Designing a nanobody against an LprI family lysozyme inhibitor

The starting design was a nanobody (VHH) of 116 residues, set against a helical surface of its target, a lysozyme inhibitor LprI family protein from Phyllobacteriaceae. All structures and binding effects described here were computed, and none was measured.

Target sequence, possibly one domain of the protein: MIVALFDRPDERSKPMRAIAIAIPALFSVMPAFASNWYEGDYQRCADEDTTVDIVMCVGGLHEEWDARLNAAYRTAIEPLEGERRTQFRDVQRAWIAYRDANCGYYRSGEGTIAAIEGNVCMFALTRDRAEELEMLVGQ

Starting nanobody: EVQLVESGGGLVQAGGSLGLSCSASGLTDTSGPMGWYRQAPGKQREFVARIYSNGNTYYADTVKGRFTISRDNAKNTVYLQMNSLKPEDTAVYYCSSKSLFDPEYWGQGTLVTVSS

This is the structural model for those sequences.
């Protein structure tokens, strides 16, 4: 992640996450928006011993946020009627389709890291949407 | 009308394996997650496993590493492979279809008994 060109007089070891994607120089190369996926609640899972344990721990985070998302959605749609209600439901349906497709893309990647990336994608996108809806309904 | 039909339950020795399946019909939103819950005598129903149509899976801590959920999207069928079974796994296992846009649906359950 992280691009590209990092070797100069000022090159230094980047702060490493637990795992050690330690490289005499790499990067990358995670995009800025992907990096918030590994912040906050994810840190409760960062010290797990194995890939399977990380995947399972992140699955629990997703379940917690799924419950919050569903509650916020039900609160938001309850007072809506007619075209506004239909629009809001359609927006949420489109968002679910996007999340599932995007996270399916990461899950189908190469190597054992893909299971982690798929679950982290599900957790982080669900968290972000839940927070968005909670703000919408004043929670 | 939505129907979820479980099959595959039965009696198995501790340490053995058993596979469950659940066929769903009549769902209006077939992209929603499906899963398994179980209820032992005298206990509350508890979550076992869930799978999304994109293949992402989630498990209860009590079955971690022993159970595997899988899904055939074309058949609207979800499977639960249970390995290294323990007497504590004895329960009625229920298939569930959870969708934000529809009521939560449940099957009638299939009994799994693990003898020591």
């Amino acid at each position: 992640m992280i691009v590209a060109l990092f070797d100069r007089p000022d090159e230094r070891s980047k702060p490493m996450r637990a795992i050690a994607i330690a490289i005499p120089a790499l990067f990358s190369v995670m995009p800025a928006f992907a990096s918030n996926w590994y912040e906050g609640d994810y840190q409760r899972c960062a010290d797990e011993d194995t890939t399977v344990d990380i995947v399972m721990c992140v699955g629990g985070l997703h379940e917690e946020w799924d419950a919050r998302l569903n509650a916020a959605y039900r609160t938001a749609i309850e007072p809506l009627e007619g075209e506004r209600r239909t629009q809001f439901r359609d927006v949420q349906r489109a968002w679910i389709a996007y999340r599932d497709a995007n996270c399916g893309y990461y899950r189908s990647g190469e190597g054992t890291i893909a299971a982690i990336e798929g679950n982290v994608c599900m957790f982080a996108l669900t968290r972000d949407r839940a927070e968005e809806l909670e703000m919408l309904v004043g929670q | 009308e939505v129907q979820l039909v479980e099959s595959g339950g039965g009696l198995v020795q501790a340490g053995g394996s058993l596979g469950l399946s659940c066929s769903a019909s009549g769902l209006t939103d077939t992209s929603g997650p499906m899963g398994w819950y179980r209820q032992a005598p005298g206990k509350q129903r508890e979550f076992v496993a869930r799978i999304y149509s994109n293949g992402n899976t989630y498990y209860a801590d009590t079955v971690k590493g022993r159970f595997t959920i899988s899904r055939d999207n074309a058949k609207n069928t979800v499977y639960l492979q249970m390995n290294s079974l323990k007497p504590e796994d004895t329960a009625v296992y229920y298939c569930s279809s959870k969708s934000l846009f529809d009521p939560e649906y449940w099957g009638q359950g299939t009994l799994v008994t693990v003898s020591s």

Residues are numbered sequentially along each chain, without an antibody numbering scheme.

The nanobody rested on the target mainly through CDR2 and CDR3. In CDR2, R50 formed a salt bridge with target E63, while Y52 hydrogen bonded to target H62 and lay against H62 and M122. Binder N54, G55 and N56 made hydrogen bonds to the target's D100 backbone, R107 and G118 backbone, respectively. Binder Y58 covered target G59, H62 and E63. Nearby, binder Y59 and framework K64 leaned on target M56, and K64 also paired with target D53. In CDR3, L100 touched target N70 and Y73, and F101 lay across target R89, Q92, R93 and I96. Each mutant was compared with the incumbent, the best design up to that point, which at first was this starting design.

1. Y52R seemed to diminish predicted affinity. The CDR2 tyrosine had offered a flat ring to target H62 and M122, along with a hydrogen bond to H62. With arginine there, the nanobody could not be placed reliably, so no new contacts could be read. Arginine can also donate hydrogen bonds, but its flexible, charged side chain was probably a poor substitute for a ring beside histidine and methionine. Y52 was kept.

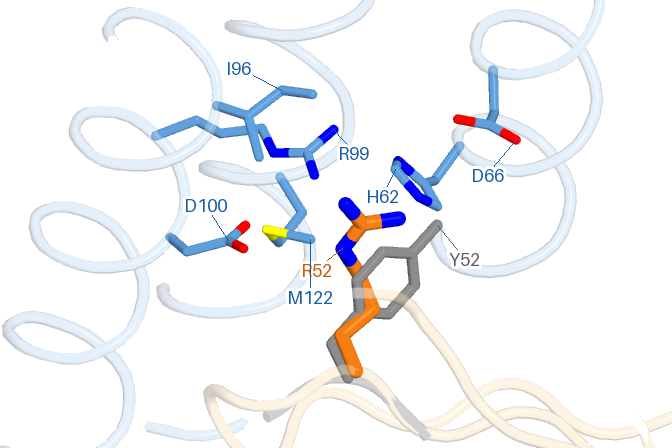
Y52R is laid onto the earlier design's pose, with the old side chain in gray, the new one in orange, and target residues including H62, D66 and M122 in blue. Here and below, any dashes link polar atoms that lie close in one sampled model; the text counts only contacts that most of the models share.

2. The computed effect of F101N on binding, judged against the incumbent, was a reduction. This CDR3 phenylalanine had covered target R89, Q92, R93 and I96, whereas the mutant had no dependable binding geometry. Although that patch sounds polar, the stems of arginine and glutamine offer hydrocarbon surface, as does isoleucine. A short amide was plausibly unable to cover it. The starting design remained the incumbent.

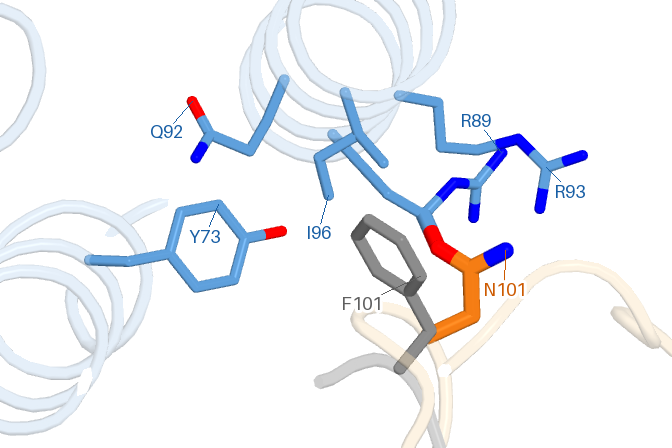
F101N is shown with target Y73, R89, Q92, R93 and I96.

3. The N54H mutant's affinity for the target was estimated to be close to that of the incumbent. In CDR2, asparagine had hydrogen bonded to the backbone of target D100 and touched G104, while histidine rested against target D100 and A101. Its neighbors adjusted as well. Binder N56 shifted its hydrogen bond from the backbone of target G118 to that of C103, binder T57 gained a hydrogen bond to target R107, and binder Y58 reached target N119. The gains and losses may simply have cancelled, and the mutation was not carried forward.

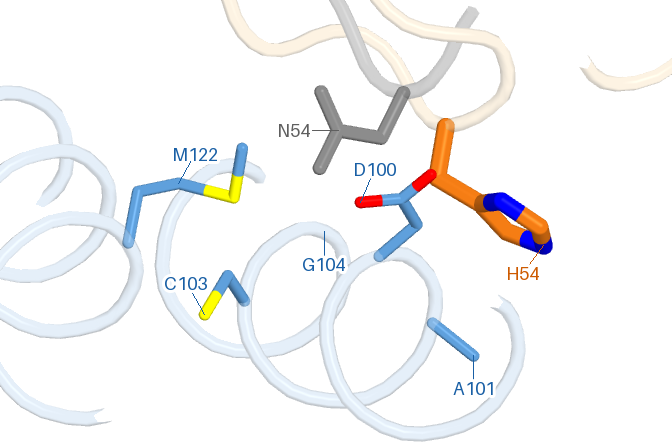
N54H is shown beside target D100, A101, C103 and G104.

4. In the Y58A mutant, predicted recognition of the target was poorer than in the incumbent. The CDR2 tyrosine had spanned target G59, H62 and E63, and once it was cut back to a methyl group the arrangement of the complex became uncertain. Alanine has little surface to bury and no side-chain hydrogen bonds to offer, so it probably put nothing in place of the lost contacts. The incumbent was unchanged.

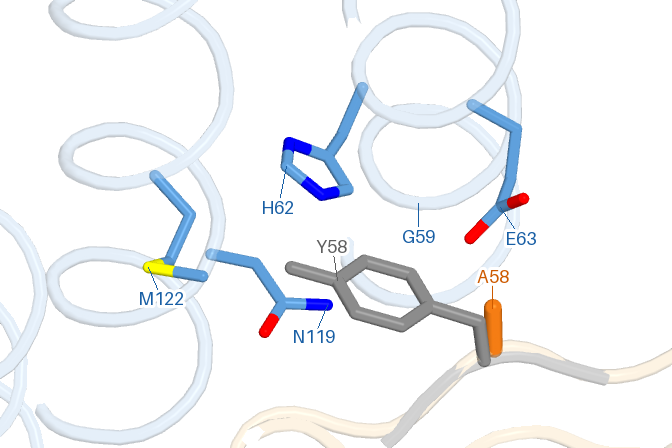
Y58A is laid onto the earlier design's pose, near target G59, H62 and E63.

5. L100F/F101E gave a binder expected to bind more strongly than the incumbent. Leucine at 100 had touched target N70 and Y73. The new F100 kept Y73 and spread over target R89, Q92, R93 and I96, taking the patch that binder F101 had occupied. Beside it, E101 lay along target R89 and formed salt bridges with R89 and R93. CDR3 thus still had a ring on this surface and now also had a carboxylate facing its positive charges. That combination could explain the gain, although neither mutation was tested alone. The double mutant became the incumbent.

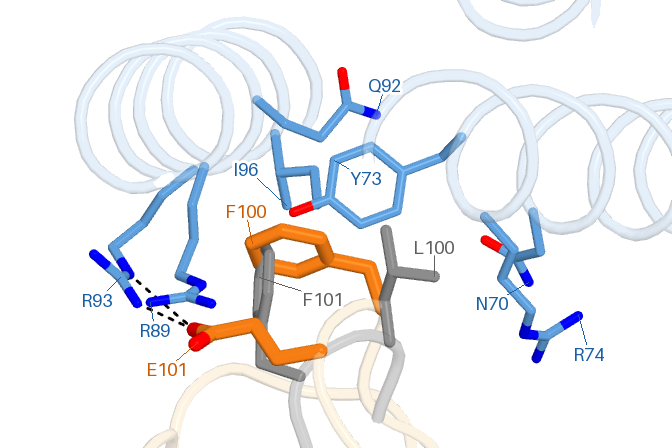
L100F/F101E is shown with target N70, Y73, R89, Q92, R93 and I96.

6. Modelled affinity after F100P/E101F stood below that of the incumbent. The mutations removed the ring at 100, which had stretched from target Y73 to I96, and the glutamate that had paired with the target's arginines. No trustworthy placement emerged for the mutant. Phenylalanine at 101 had been accommodated in the starting design, so suspicion fell on proline, which offers less surface and restricts the backbone of a loop. The paired change could not establish that, however, and both mutations were dropped.

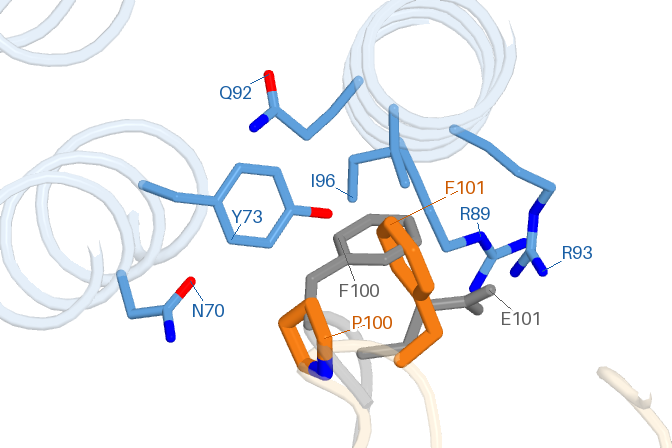
F100P/E101F is shown with target N70, Y73, R89, R93 and I96.

7. F100N appeared to diminish predicted affinity sharply. Here the ring that contacted target Y73, R89, Q92, R93 and I96 was replaced on its own, and the mutant could not be positioned with confidence. Binder E101 was still present, which suggested that charge pairing was not enough to anchor CDR3 without a substantial nonpolar side chain next to it. F100 stayed.

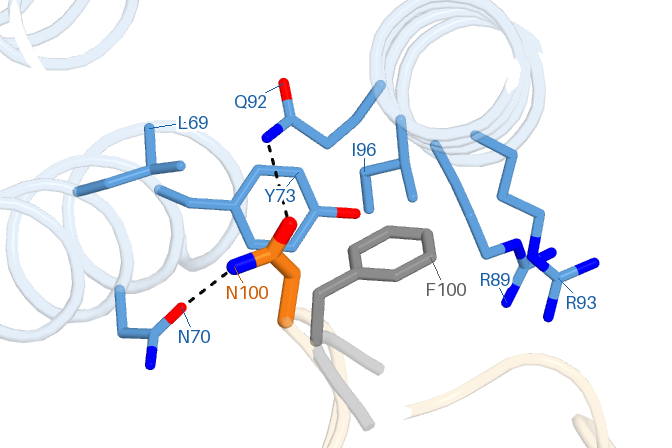
F100N is shown among target Y73, R89, Q92, R93 and I96.

8. The predicted effect of Y58N on binding, judged against the incumbent, was a large improvement. In the incumbent, the tyrosine had only rested against target G59 and H62. Asparagine touched target G59 and E63 and hydrogen bonded to H62 and E63. The surrounding CDR2 network also changed. Binder N56 exchanged its hydrogen bonds to target N119 and the G118 backbone for a bond to the N119 backbone, and settled against G118. The backbone of binder T57 gained a bond to target N119, while that of G55 lost its bond to target R107. Read alongside Y58A, this suggested that the benefit came from a compact side chain able to hydrogen bond, since smallness alone had not helped. Y58N joined L100F/F101E in the new incumbent.

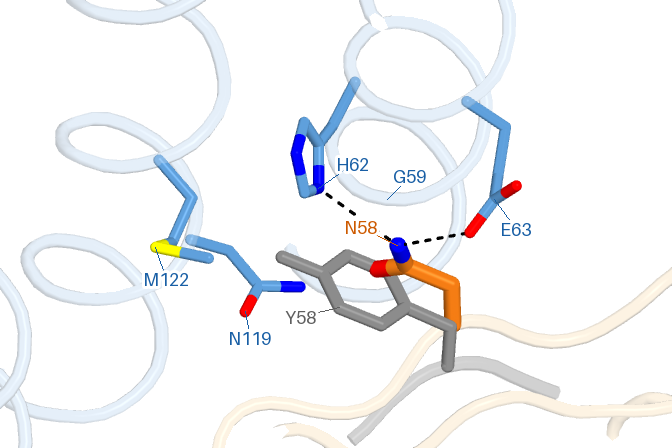
Y58N is shown with target G59, H62, E63 and N119.

9. The N54Y mutant's affinity was estimated to be far lower than that of the incumbent. Tyrosine lay against target D100, A101 and G104 but gave up the asparagine's hydrogen bond to the D100 backbone. Further along the loop, binder N56 lost its contact with target G118, and both N56 and T57 lost their hydrogen bonds to target N119. Histidine at 54 had also forfeited the D100 bond, at no evident cost in an earlier background. The likelier problem was therefore that the larger ring disturbed the neighboring network. N54 was retained.

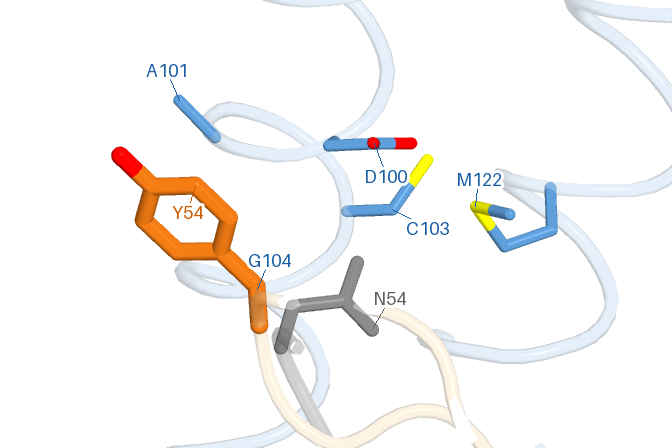
N54Y is shown beside target D100, A101, C103 and G104.

10. In the G55S/F100Y mutant, computed recognition of the target was poorer than in the incumbent. Serine at 55, like glycine, only grazed target R107. Tyrosine at 100 stayed against target Y73, R93 and I96 and added a hydrogen bond to R93, but lost the phenylalanine's contacts with R89 and Q92. Binder E101 recovered a salt bridge to target R89 that the incumbent lacked. In CDR2, N56 and T57 again lost their hydrogen bonds to target N119, and N56 drew away from target G118. The added polar contacts apparently did not repay these losses, though the cost could not be assigned to either mutation. Neither was kept.

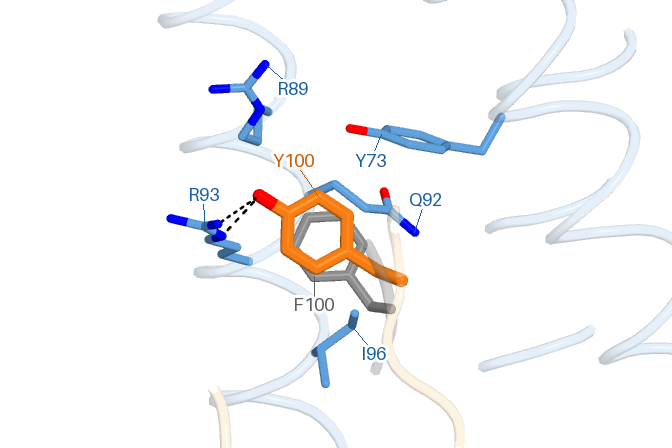
F100Y is shown with target Y73, R89, Q92, R93 and I96.

11. N56W/E101Q gave a binder predicted to bind much more weakly than the incumbent. Binder N56 had been tucked among target R107, G118 and M122, with a hydrogen bond to the N119 backbone. Binder E101 had touched target R89 and formed a salt bridge with R93. The mutant's position on the target was too uncertain to interpret. Tryptophan may have been too bulky for the asparagine's niche, and glutamine lacks the charge for a salt bridge, so either or both could have contributed. The incumbent stood.

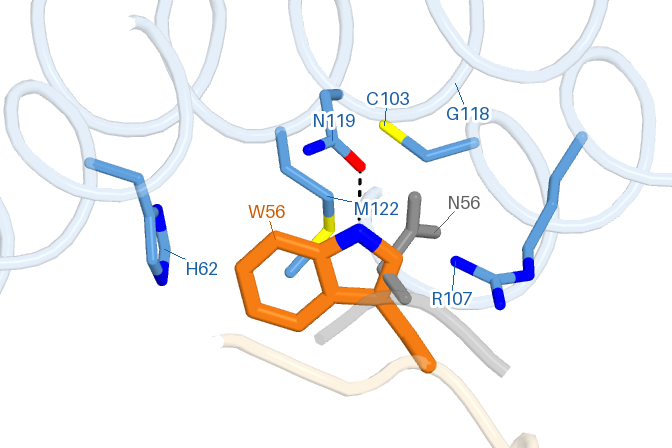
N56W is shown among target C103, R107, G118, N119 and M122.

12. Predicted affinity after T57H/E101F stood above that of the incumbent. Histidine at 57 made the same backbone hydrogen bond to target N119 as threonine had. Phenylalanine at 101 surrendered the salt bridge with target R93 and lay across Y73, R89, Q92, R93 and I96. Binder F100, in turn, left target R93 and reached L69 and N70. The adjacent rings now covered a broader surface, which plausibly outweighed the lost charge pair, although a contribution from H57 could not be excluded. E101F had also appeared in mutant 6, with a different neighbor and the opposite result, so it had to be judged in context. Both mutations were carried forward.

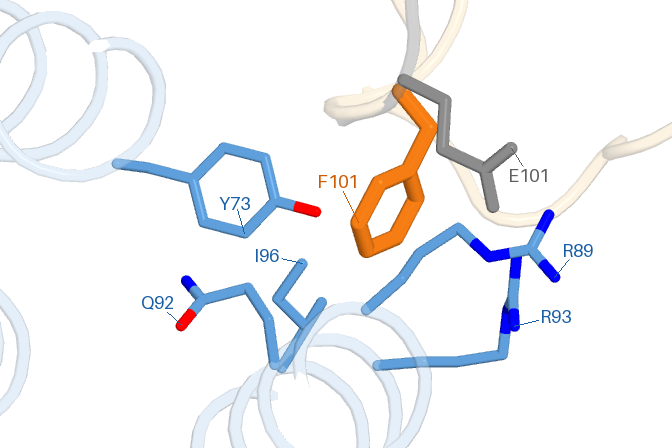
E101F is shown with target Y73, R89, Q92, R93 and I96.

13. K98R seemed to diminish modelled affinity. The CDR3 lysine had only brushed target N70, whereas arginine formed a salt bridge with target D66. Elsewhere, binder H57 lost its backbone hydrogen bond to target N119, and binder F101 lost contact with target I96. One reading was that reaching the new partner shifted the nanobody and loosened more valuable contacts in both loops. K98 was kept.

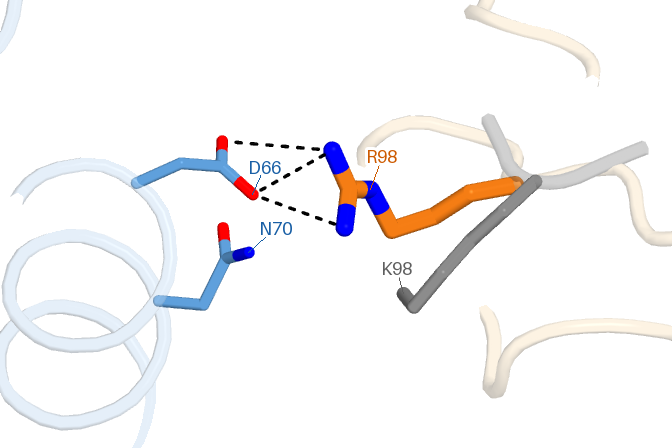
K98R is shown beside target D66 and N70.

14. The computed effect of R50H/F101N on binding, judged against the incumbent, was a large reduction. Binder R50 had paired with target E63, and F101 had covered the patch around target Y73, R93 and I96. No reliable complex was obtained for the mutant. Histidine is shorter than arginine and mostly uncharged at neutral pH, so the salt bridge was probably lost. F101N alone had already been unfavorable in the starting design, but its share here was unknown. Both mutations were discarded.

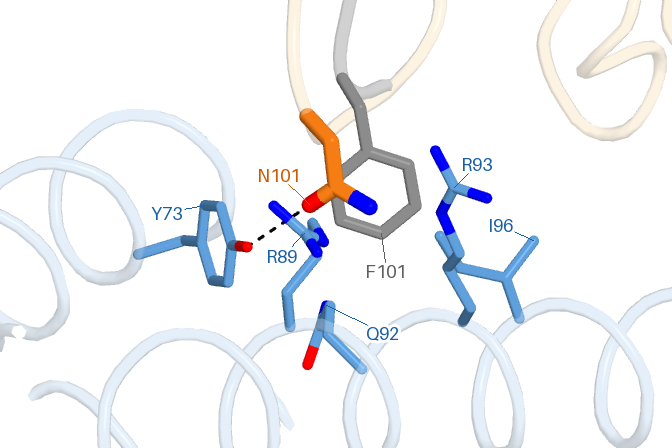
F101N is shown against target Y73, R89, Q92, R93 and I96.

15. The Y52K mutant's affinity for the target was estimated to be far lower than that of the incumbent. By this stage Y52 lay against target H62 and M122 without its original hydrogen bond, yet replacing it still left the binding geometry unresolved. Together with Y52R, this suggested that the site favored a ring over a flexible cation, although loss of the ring and addition of charge were never separated. Y52 remained.

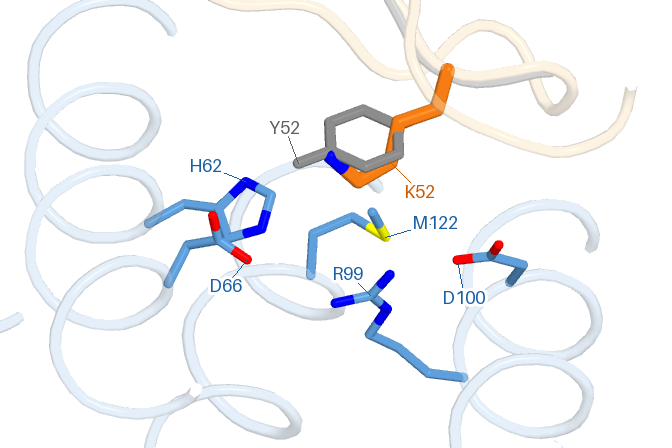
Y52K is laid onto the earlier design's pose, near target H62, D66, R99, D100 and M122.

The best design overall was mutant 12. It differed from the start by T57H/Y58N/L100F, position 101 having returned to phenylalanine. Its interface was modelled with confidence, and its predicted binding was far better than that of the starting design.

Final nanobody: EVQLVESGGGLVQAGGSLGLSCSASGLTDTSGPMGWYRQAPGKQREFVARIYSNGNHNYADTVKGRFTISRDNAKNTVYLQMNSLKPEDTAVYYCSSKSFFDPEYWGQGTLVTVSS

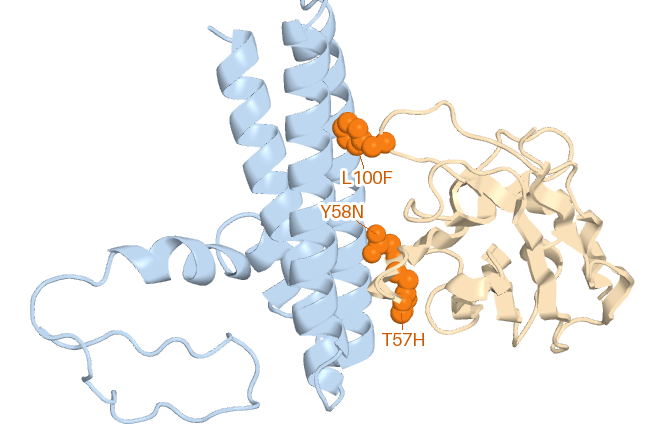
The whole final complex is shown with the target in pale blue, the binder in pale orange, and the side chains that differ from the start as orange spheres.

In CDR3, the predictions favored phenylalanines at binder positions 100 and 101, together covering target L69, N70, Y73, R89, Q92, R93 and I96. Glutamate at 101 was a workable alternative beside F100, but asparagine was disfavored at either position. In CDR2, they favored the ring of Y52 against target H62 and M122, surrounded by compact hydrogen-bonding side chains: N58 for target H62 and E63, N56 for the target backbone at C103 and N119, and N54 for that at D100. The backbone of binder residue 57 added a bond to target N119. The salt bridges from binder R50 to target E63 and from K64 to target D53 were present in the final model, as was binder Y59 against target M56, though none was tested in isolation.

The predictions argued against a flexible cation at binder position 52, tyrosine at 54, alanine at 58 and arginine at 98. Tryptophan at 56 and proline at 100 were also suspect, but were seen only in double mutants. More generally, they favored protecting the CDR2 hydrogen bonds around target N119, since mutants that gained a contact elsewhere while losing those bonds were predicted to bind less well.